The target is a bacterial winged helix DNA-binding domain-containing protein, and the sequence used here may be one domain of it. Proteins of this fold commonly grip DNA with a helix and a neighbouring "wing" of strands.

Target sequence: MSNKEDIQFDYKELDDVIHARIRLAIMTILLTRGQTDFKTLKLKTNTTDGNLSTHLRKLENAKYIIVEKSFLNRKPITIYFVSDIGKKAYAIYLKRLEDLVSLNI

The binder is a nanobody, a single antibody domain that reaches its target mainly through three loops, CDR1, CDR2 and CDR3. Residues are numbered sequentially along each chain shown.

Starting design: EVQLVESGGGLVQPGGSLRLSCTASGMTLSKNMAGWYRQAPGNQRELAATILGGGNIYYADSVKGRFTISRDKNTVYLQMNSLKPEDTAVYYCHLRVYRRSGGYTEYWGQGTQVTVSS

Predicted complex (target, then binder):
Amino acid sequence: MSNKEDIQFDYKELDDVIHARIRLAIMTILLTRGQTDFKTLKLKTNTTDGNLSTHLRKLENAKYIIVEKSFLNRKPITIYFVSDIGKKAYAIYLKRLEDLVSLNI
Amino acid sequence: EVQLVESGGGLVQPGGSLRLSCTASGMTLSKNMAGWYRQAPGNQRELAATILGGGNIYYADSVKGRFTISRDKNTVYLQMNSLKPEDTAVYYCHLRVYRRSGGYTEYWGQGTQVTVSS
Repeated sequence: MSNKEDIQFDYKELDDVIHARIRLAIMTILLTRGQTDFKTLKLKTNTTDGNLSTHLRKLENAKYIIVEKSFLNRKPITIYFVSDIGKKAYAIYLKRLEDLVSLNI
Repeated sequence: EVQLVESGGGLVQPGGSLRLSCTASGMTLSKNMAGWYRQAPGNQRELAATILGGGNIYYADSVKGRFTISRDKNTVYLQMNSLKPEDTAVYYCHLRVYRRSGGYTEYWGQGTQVTVSS
């Protein structure tokens, strides 16, 4: 029998902005690859324009990503990358998930 | 301080090749947008090629299929093949750093002359 105390898990401790299949994927892609554009995110997440746009807006509203509209050679370009707040939130999310999967339930 | 050091320019005959290099000091290139712009006499500075921090590549239409951009941690390269007289320009290394607080900062090299002439 294990000597570990059972740890009660509170699901609300998982960040509900990050805890969605596509938003977790978006955050992971941006943190591992770095800044990228909409087309690449769509390709890597294998989703539709509308669905991707909706979830990018949710991440931006939470201030987890920055959406930088600028110009490249006088043509508009939109670049997505994770904010400092988002990086911290992602790290916390991963720690809570690690704690959950390490429980002897 | 970020500094960009360029090399590889010169005089070449039409159809020839050159490889430009740009090494950054004070910052790594591998998470940032880096690339090459060019400016011919009397013209505006224009994009030739650039790589985003995430690896996406953009080429000007005029160089697609002839130029190849690549990078290491601190160096961005431009392999220029099948050079034409209209490629004659000063080529500038360009680094754009998007800040996590929003906005971006740009850095430019001093430029290196590429001349394509018979």

Every structure and outcome below is computed, not measured, so real experiments could disagree with any of them.

In the starting model, the nanobody sits across a helix, strands and loops of the target. CDR2 covers one side: Leu52 rests on target Thr36 and Ile79, Asn56 hydrogen-bonds to target Thr36, Asp37 and Thr40, and Tyr58 reaches target Asp37, Leu72 and Ile77. CDR3 covers the other. There, Arg96 bonds to target Ser70 and to the backbone of target Phe71, Tyr98 lies among target Gln35, Glu68, Ile79 and Phe81, and Arg100 pairs with the opposite charge of target Asp84. The surface is mixed, with oily side chains next to polar and acidic ones.

Each design below changes one or two residues of the working design, which is the best one so far.

## Trial 1: L52Y and Y98N

L52Y puts an aromatic ring in CDR2 where Leu52 packs against target Thr36 and Ile79. Y98N shortens the CDR3 residue that packs on target Gln35, Glu68, Ile79 and Phe81 and hydrogen-bonds to target Ser70. Does this pair of mutations improve binding, or is it a liability?

Result: It's a predicted liability, and a large one. The working design stays as it was.

The model finds no placement it trusts, so there are no new contacts to read. Asn is polar and much smaller than Tyr, so it probably can't cover the oily Ile79 and Phe81, but the pair doesn't show which mutation does the harm.

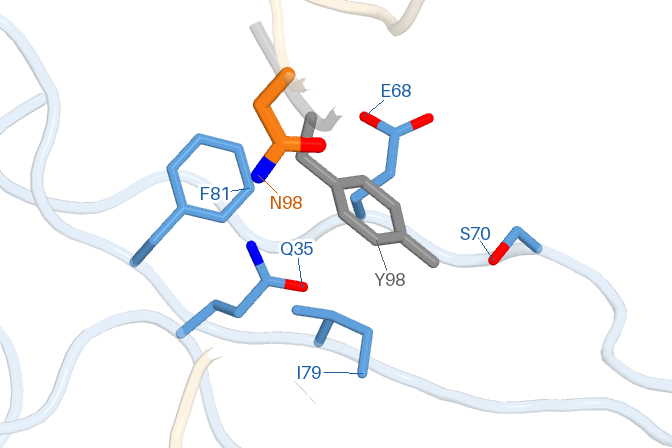
Y98N laid onto the earlier design's pose, with the old side chain gray, the new one orange, and target residues Gln35, Glu68, Ser70, Ile79 and Phe81 blue. Each close-up shows one of several predicted models, with close polar atoms joined by dashes; the description keeps to bonds found in a majority of the models.

## Trial 2: R100I and G102E

Both mutations fall in CDR3. Arg100 packs on target Asp84 and forms a salt bridge with it, while Gly102 only grazes target Ile66 and Glu68. Hypothetically, would R100I with G102E make this binder worse at binding the target, or better?

Result: Worse, by a wide predicted margin. Neither mutation is kept.

Again the binder has no reliable modelled position. G102E brings a negative charge near the negative Glu68, and R100I gives up the attraction to Asp84. Either could plausibly hurt, and this design can't separate them.

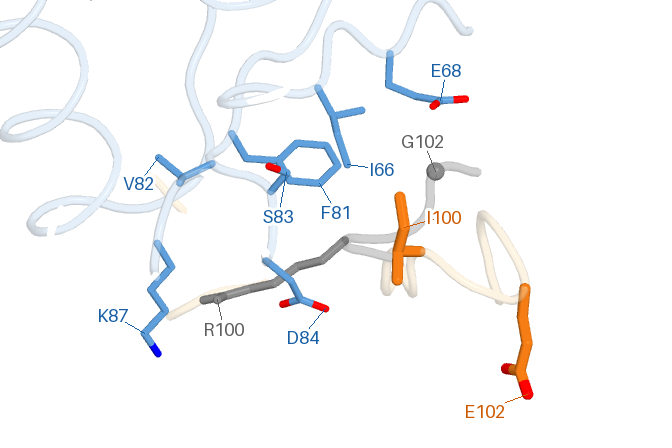
R100I and G102E laid onto the earlier design's pose, with target residues Ile66, Glu68, Phe81, Val82, Ser83, Asp84 and Lys87.

## Trial 3: L52R and Y98W

The working design is still the starting one. L52R swaps an oily side chain near target Thr36 and Ile79 for a charged one. Y98W keeps an aromatic ring among target Gln35, Glu68, Ile79 and Phe81, but a larger one, without the hydroxyl of Tyr. What is the expected binding outcome relative to the working design?

Result: Likely impaired, and severely. The working design doesn't change.

The model can't settle on a pose here either. An aromatic ring at 98 isn't enough to rescue this pair, though the charge introduced at 52, close to oily Ile79, may be part of the trouble.

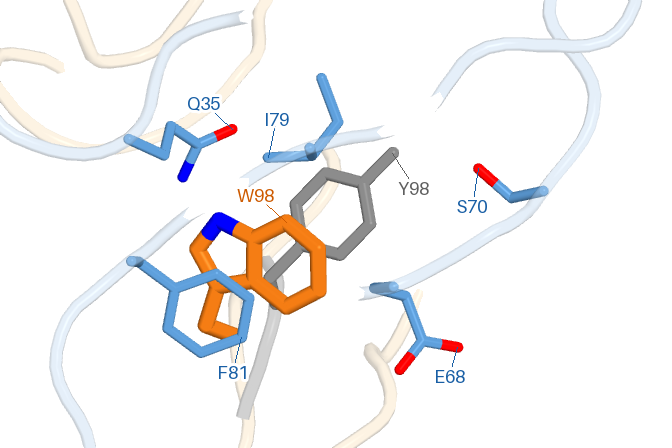
Y98W laid onto the earlier design's pose, with target residues Gln35, Glu68, Ser70, Ile79 and Phe81.

## Trial 4: G102W

Now a single mutation. Gly102, in CDR3, has no side chain and makes only slight contact with target Ile66 and Glu68. Does G102W improve binding by filling that space, or is it a liability?

Result: It's a strong liability, according to the prediction. Gly102 stays.

No dependable pose comes out of the modelling. With nothing else changed, the loss belongs to this mutation. A likely reason is size: the big, rigid ring system of Trp may not fit where Gly sat close to the target.

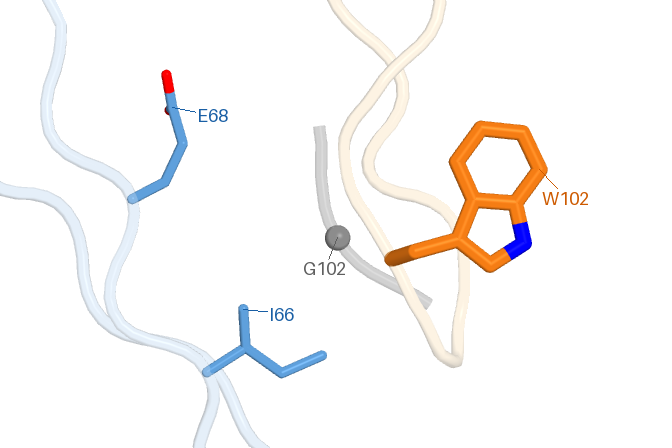
G102W, with target residues Ile66 and Glu68.

## Trial 5: R100Q

Arg100 packs on target Asp84 and holds it through a salt bridge. Gln is shorter and carries no charge. Hypothetically, would R100Q make this binder worse at binding the target, or better?

Result: Better, the model predicts. R100Q is carried forward into the working design.

The salt bridge goes, but Gln100 packs on target Ile66, Ser83 and Asp84, and its side chain hydrogen-bonds to the backbone of Asp84. Perhaps an uncharged side chain of this size suits the mixed oily and polar site better than Arg does.

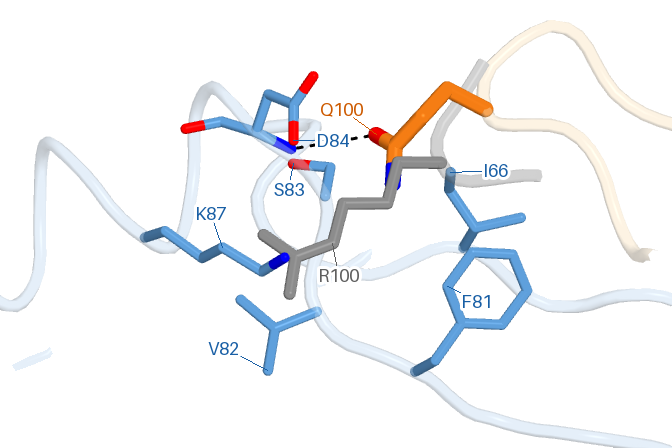
R100Q, with target residues Ile66, Phe81, Val82, Ser83, Asp84 and Lys87.

## Trial 6: G53Q and G103R

Both mutations replace Gly with a long side chain. Gly53, in CDR2, lies lightly against target Arg33 and Gln35. Gly103, in CDR3, uses its backbone to hydrogen-bond to target Glu68. What is the expected outcome of the pair relative to the working design?

Result: Likely much impaired. Both Gly residues stay.

The modelled complex has no trustworthy arrangement. Added bulk at two close-fitting points is a reasonable suspect, but the two mutations were never tried apart.

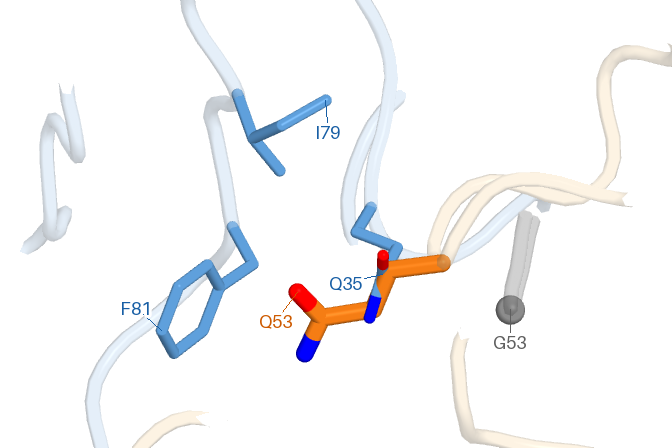
G53Q laid onto the earlier design's pose, with target residues Gln35, Ile79 and Phe81.

## Trial 7: Y98R

Tyr98 still packs on target Gln35, Glu68, Ile79 and Phe81 and bonds to target Ser70. Arg could, on paper, pair with the acidic Glu68. Does Y98R improve binding, or is it a liability?

Result: It's a liability, with a large predicted loss. Tyr98 stays.

This time position 98 changes alone, and the binder still loses its confident placement. Arg is long and charged, so it is probably a poor substitute for an aromatic ring beside Ile79 and Phe81, whatever Glu68 might offer.

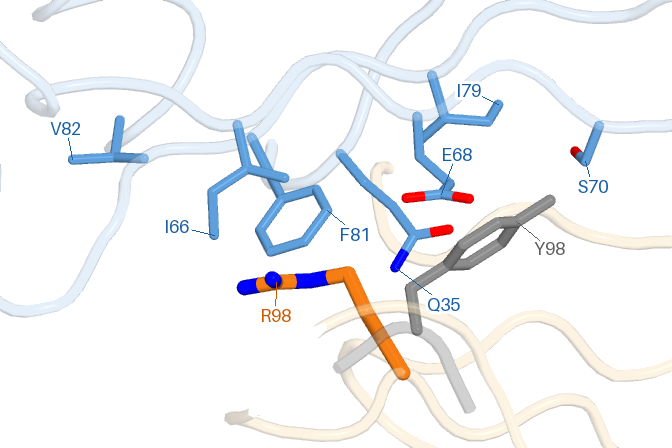
Y98R laid onto the earlier design's pose, with target residues Gln35, Ile66, Glu68, Ser70, Ile79, Phe81 and Val82.

## Trial 8: G102N and Y104G

Gly102 touches target Glu68 only lightly. Tyr104, near the end of CDR3, packs on target Ser70. The pair adds a small polar side chain at 102 and removes a large aromatic one at 104. Hypothetically, would it make this binder worse at binding the target, or better?

Result: Worse, and by a lot in the prediction. Neither mutation is kept.

Asn102 finds no lasting partner on the target, and Gly104 merely grazes Glu68. Nearby, the binder's Arg96 and Tyr98 turn to Glu68 and give up their bonds to target Phe71 and Ser70. Losing the bulk of Tyr104 may loosen this region, though G102N could also contribute.

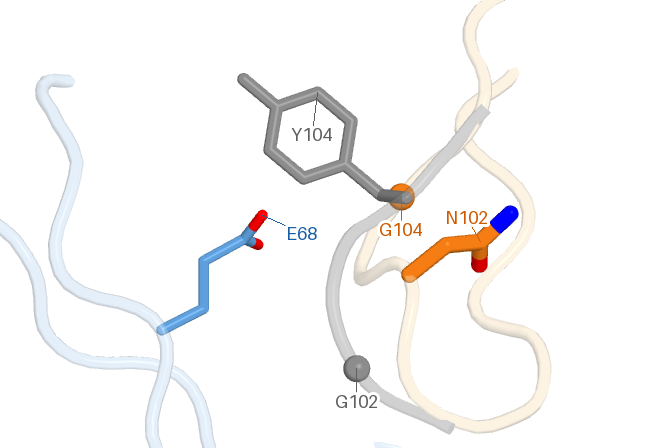
Y104G and G102N, with the old binder laid onto the new pose and target residue Glu68 drawn.

## Trial 9: M33L and N56S

Met33, in CDR1, makes slight contact with target Gln35 and Leu72. Asn56, in CDR2, hydrogen-bonds to target Thr40 in the current model. Both mutations are modest: one oily side chain for another, and one small polar side chain for a smaller one. What is the expected outcome relative to the working design?

Result: Likely improved. M33L and N56S both join R100Q in the working design.

Leu33 now packs properly on target Leu72, and Ser56 bonds to target Asp37 and Thr40. An oily side chain against an oily neighbour is a sensible match at 33, but the gain belongs to the pair.

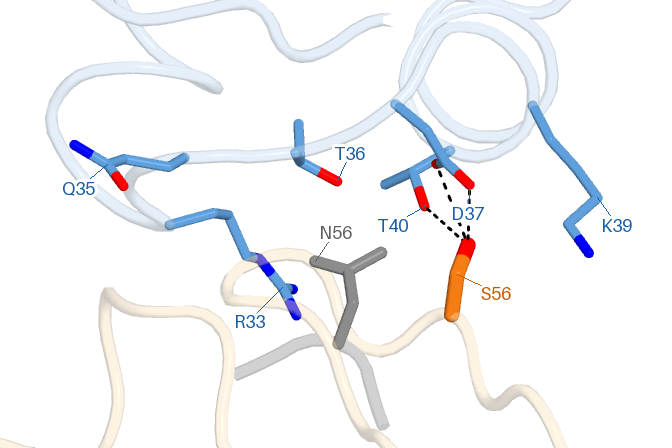
N56S, with target residues Arg33, Gln35, Thr36, Asp37, Lys39 and Thr40.

## Trial 10: L52V and S56G

Two CDR2 residues shrink. Leu52 packs on target Thr36, Asp37, Ile77 and Ile79, and the recently introduced Ser56 bonds to target Asp37 and Thr40. Does trimming both improve binding, or is it a liability?

Result: It improves binding, on the model's estimate. L52V and S56G are carried forward.

Val52 keeps only its contact with target Thr36, while Gly56 bonds to Thr40 through its backbone. Elsewhere, the binder's Leu33 now packs on target Ile79 and its Tyr58 on target Asp37. Smaller side chains may let those neighbours sit closer, but the separate contributions are unknown.

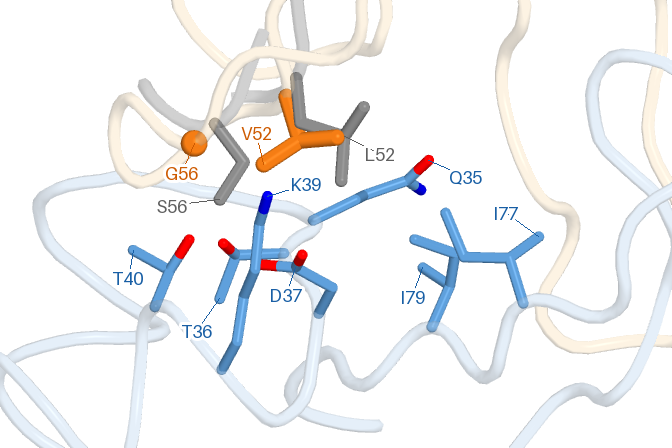
L52V and S56G, with target residues Gln35, Thr36, Asp37, Lys39, Thr40, Ile77 and Ile79.

## Trial 11: Y98S

Tyr98 now bonds to target Gln35 through its backbone as well as packing on Gln35, Glu68, Ile79 and Phe81 and bonding to Ser70. Ser keeps a hydroxyl but loses the ring. Hypothetically, would Y98S make this binder worse at binding the target, or better?

Result: Worse, by a plain predicted margin. Tyr98 is retained.

Ser98 bonds to target Gln35 and Glu68 but packs only on Phe81. The binder's Gly103 also loses its backbone bond to Glu68. Polar contacts apparently don't make up for the lost aromatic surface.

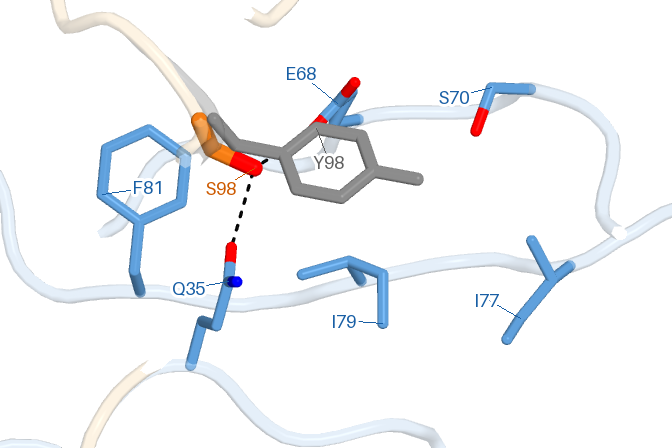
Y98S, with target residues Gln35, Glu68, Ser70, Ile77, Ile79 and Phe81.

## Trial 12: R99L

Arg99 is next door in CDR3, yet it only skims target Phe81. R99L trades its charge for an oily side chain. What is the expected outcome relative to the working design?

Result: Likely comparable. The mutation isn't carried forward.

Leu99 makes equally faint contact, now with target Ile66 and Phe81. The binder's Gln100 swaps a bond with the side chain of target Asp84 for one with the backbone of target Val82. A residue that contributes little contact probably has little to lose.

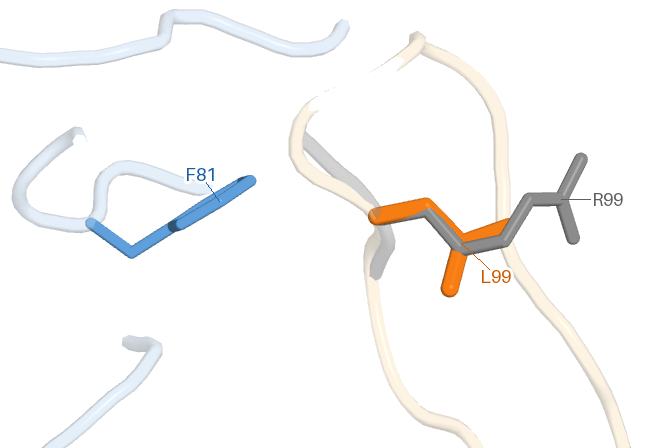
R99L, with target residue Phe81.

## Trial 13: R96I

Arg96, at the start of CDR3, uses its side chain to hydrogen-bond to the backbone of target Phe71. Ile can't form that bond. Does R96I improve binding, or is it a liability?

Result: It's a severe predicted liability. Arg96 stays.

The model loses its confident pose altogether. This is a single mutation, so the cost is its own, and the likeliest reason is the lost polar reach of Arg.

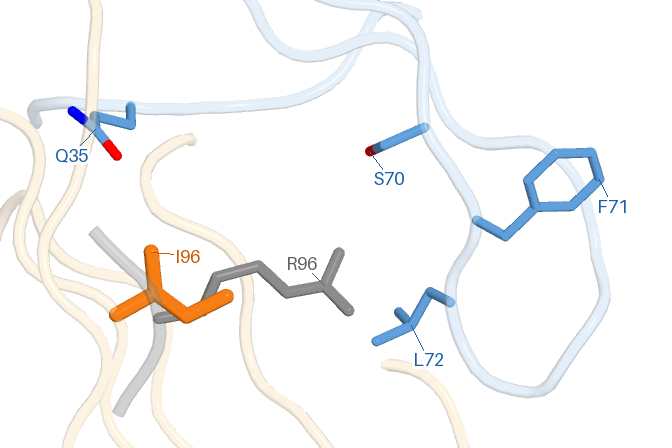
R96I laid onto the earlier design's pose, with target residues Gln35, Ser70, Phe71 and Leu72.

## Trial 14: Y58A

Tyr58, in CDR2, looks busy. It bonds to target Asp37 and packs on Asp37, Lys39, Leu72 and Ile77. Y58A strips nearly all of that side chain away. Hypothetically, would it make this binder worse at binding the target, or better?

Result: Neither better nor worse, the prediction says. Tyr58 stays in the working design.

Ala58 has no steady contact with the target. The binder's Leu33 shifts from target Ile79 to Leu72, and its Arg96 gains a bond to target Ser70. These changes may compensate in part, but the contacts don't fully explain so small an effect.

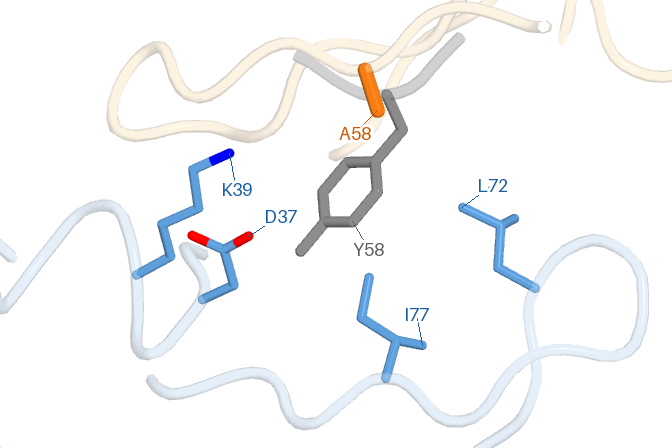
Y58A, with target residues Asp37, Lys39, Leu72 and Ile77.

## Trial 15: Q100E

Gln100 packs on target Ile66, Ser83 and Asp84 and bonds to both the backbone and the side chain of Asp84. Glu is almost the same size but negative, like Asp84 itself. What is the expected outcome of Q100E relative to the working design?

Result: Likely comparable. Gln100 is kept.

Glu100 holds the same packing and the bond to the backbone of Asp84, though two like charges now sit close together. The retained contacts may offset that repulsion.

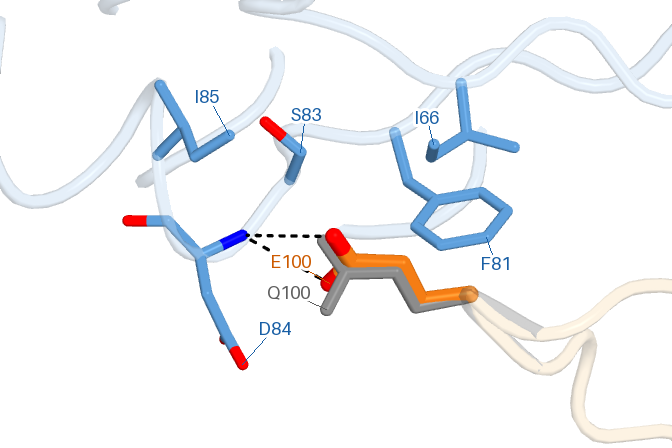
Q100E, with target residues Ile66, Phe81, Ser83, Asp84 and Ile85.

## Trial 16: G56E and R96S

Gly56 bonds to target Thr40 through its backbone, and Arg96 bonds to the backbone of target Phe71 through its side chain. G56E adds a charged side chain, and R96S leaves a short one. Does the pair improve binding, or is it a liability?

Result: It's a liability, and the predicted drop is large. Nothing is carried forward.

No believable pose emerges. Ser is polar but far shorter than Arg, so it probably can't replace that reach. Whether G56E adds to the damage remains open.

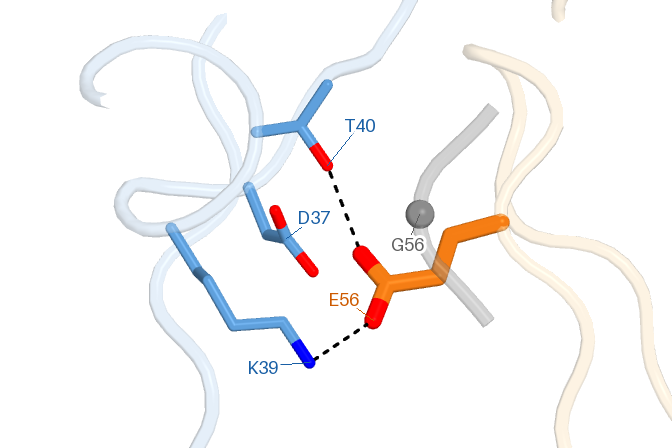
G56E, with target residues Asp37, Lys39 and Thr40.

## Trial 17: Y98A and G102S

Tyr98 has its full set of contacts with target Gln35, Glu68, Ser70, Ile79 and Phe81, and Gly102 just brushes Glu68. Y98A removes the ring and hydroxyl together, while G102S adds a small polar group. Hypothetically, would the pair make this binder worse at binding the target, or better?

Result: Worse, with a large predicted loss. Both original residues stay.

Ala98 packs only on target Phe81, and Ser102 holds onto nothing. The binder's Arg96 and Gly103 lose their bonds to target Phe71 and Glu68. The missing aromatic surface is a likely cause, with some doubt left by G102S.

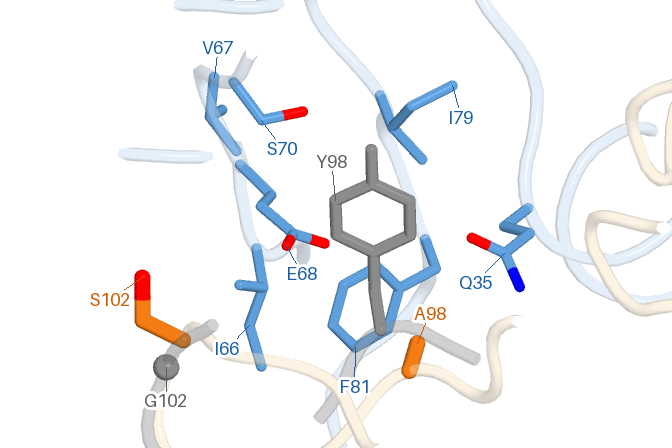
Y98A and G102S, with target residues Gln35, Ile66, Val67, Glu68, Ser70, Ile79 and Phe81.

## Trial 18: Y58W and Y98R

Tyr58 again covers target Asp37, Lys39, Leu72 and Ile77, and Tyr98 fills its usual site around target Ile79 and Phe81. Y58W enlarges one ring, and Y98R replaces the other with a charged chain. What is the expected outcome relative to the working design?

Result: Likely impaired, and heavily. The working design is unchanged.

The binder has no settled position in the model. Y98R did similar damage alone in an earlier background, so it may account for this loss too, leaving Y58W unjudged.

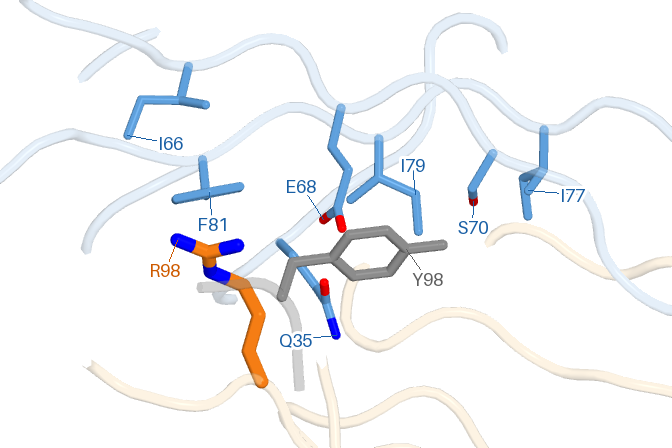
Y98R, with target residues Gln35, Ile66, Glu68, Ser70, Ile77, Ile79 and Phe81.

## Trial 19: L33M and G102R

Leu33 packs on target Gln35 and Ile79, and Gly102 lightly touches target Glu68. L33M restores the original CDR1 residue, and G102R places a positive charge near an acidic neighbour. Does the pair improve binding, or is it a liability?

Result: Neither; it's predicted to be neutral. The working design stands.

Met33 packs on target Leu72. Arg102 packs on target Ile66, forms a salt bridge with Glu68 and bonds to the backbone of Val67. Opposite charges explain that attraction, but the contacts don't show why it brings no overall gain. A cost from L33M is possible, not demonstrated.

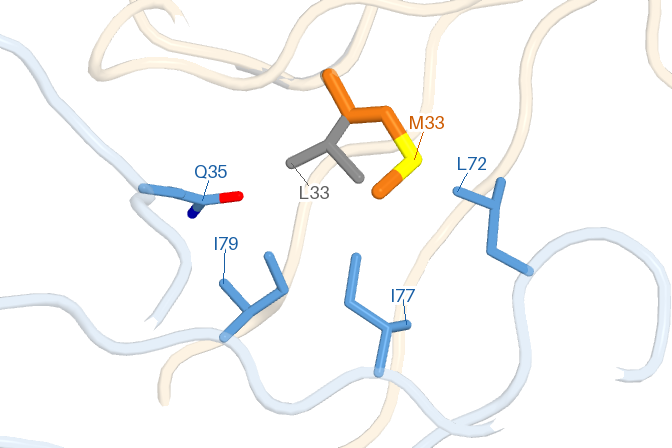
L33M, with target residues Gln35, Leu72, Ile77 and Ile79.

## The final design and what this target wants

The best design overall is the one reached with L52V and S56G. Relative to the start, it carries M33L, L52V, N56G and R100Q, and it is predicted to bind far better.

Final design: EVQLVESGGGLVQPGGSLRLSCTASGMTLSKNLAGWYRQAPGNQRELAATIVGGGGIYYADSVKGRFTISRDKNTVYLQMNSLKPEDTAVYYCHLRVYRQSGGYTEYWGQGTQVTVSS

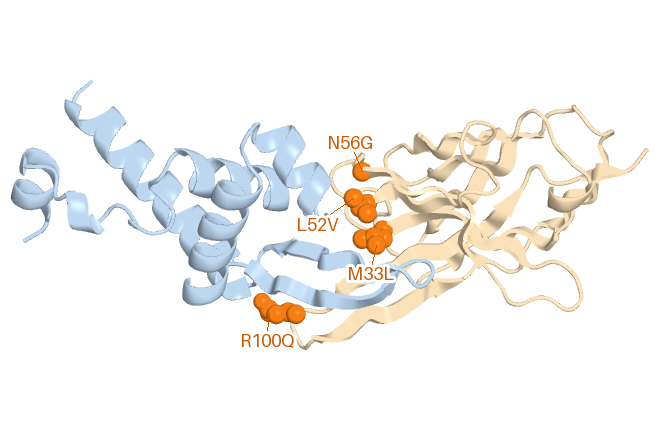
The whole final complex, with the target pale blue, the binder pale orange, and the side chains that differ from the start as orange spheres.

The predictions favor a binder built around two CDR3 residues. Position 98 wants Tyr: its ring covers target Ile79 and Phe81 while its hydroxyl end serves polar neighbours. Arg and Ser each fail there alone, and designs with Asn, Trp or Ala also do badly, though always alongside a second mutation. Position 96 wants the long, polar Arg, bonded to the backbone of target Phe71. Ile fails alone, and Ser fails in a pair.

Position 100 suits a medium-sized polar side chain that can bond to the backbone of target Asp84. Gln is predicted to beat Arg, and Glu about matches Gln, so opposite charge isn't essential there.

In CDR2, the smaller Val52 and Gly56 belong to the best design, but their gains came in pairs. Tyr or Arg at 52 appears only in failed pairs. Leu33 is a reasonable oily choice, again without isolated proof.

Avoid Trp at 102. Arg is tolerated there alongside L33M, so size alone doesn't decide the matter. Treat Gly53, Gly103 and Tyr104 with care, since changes there appear only in failed pairs. Positions 58 and 99 look more forgiving: Ala58 and Leu99 are each predicted to be neutral. A long contact list, as at Tyr58, doesn't guarantee that a residue matters.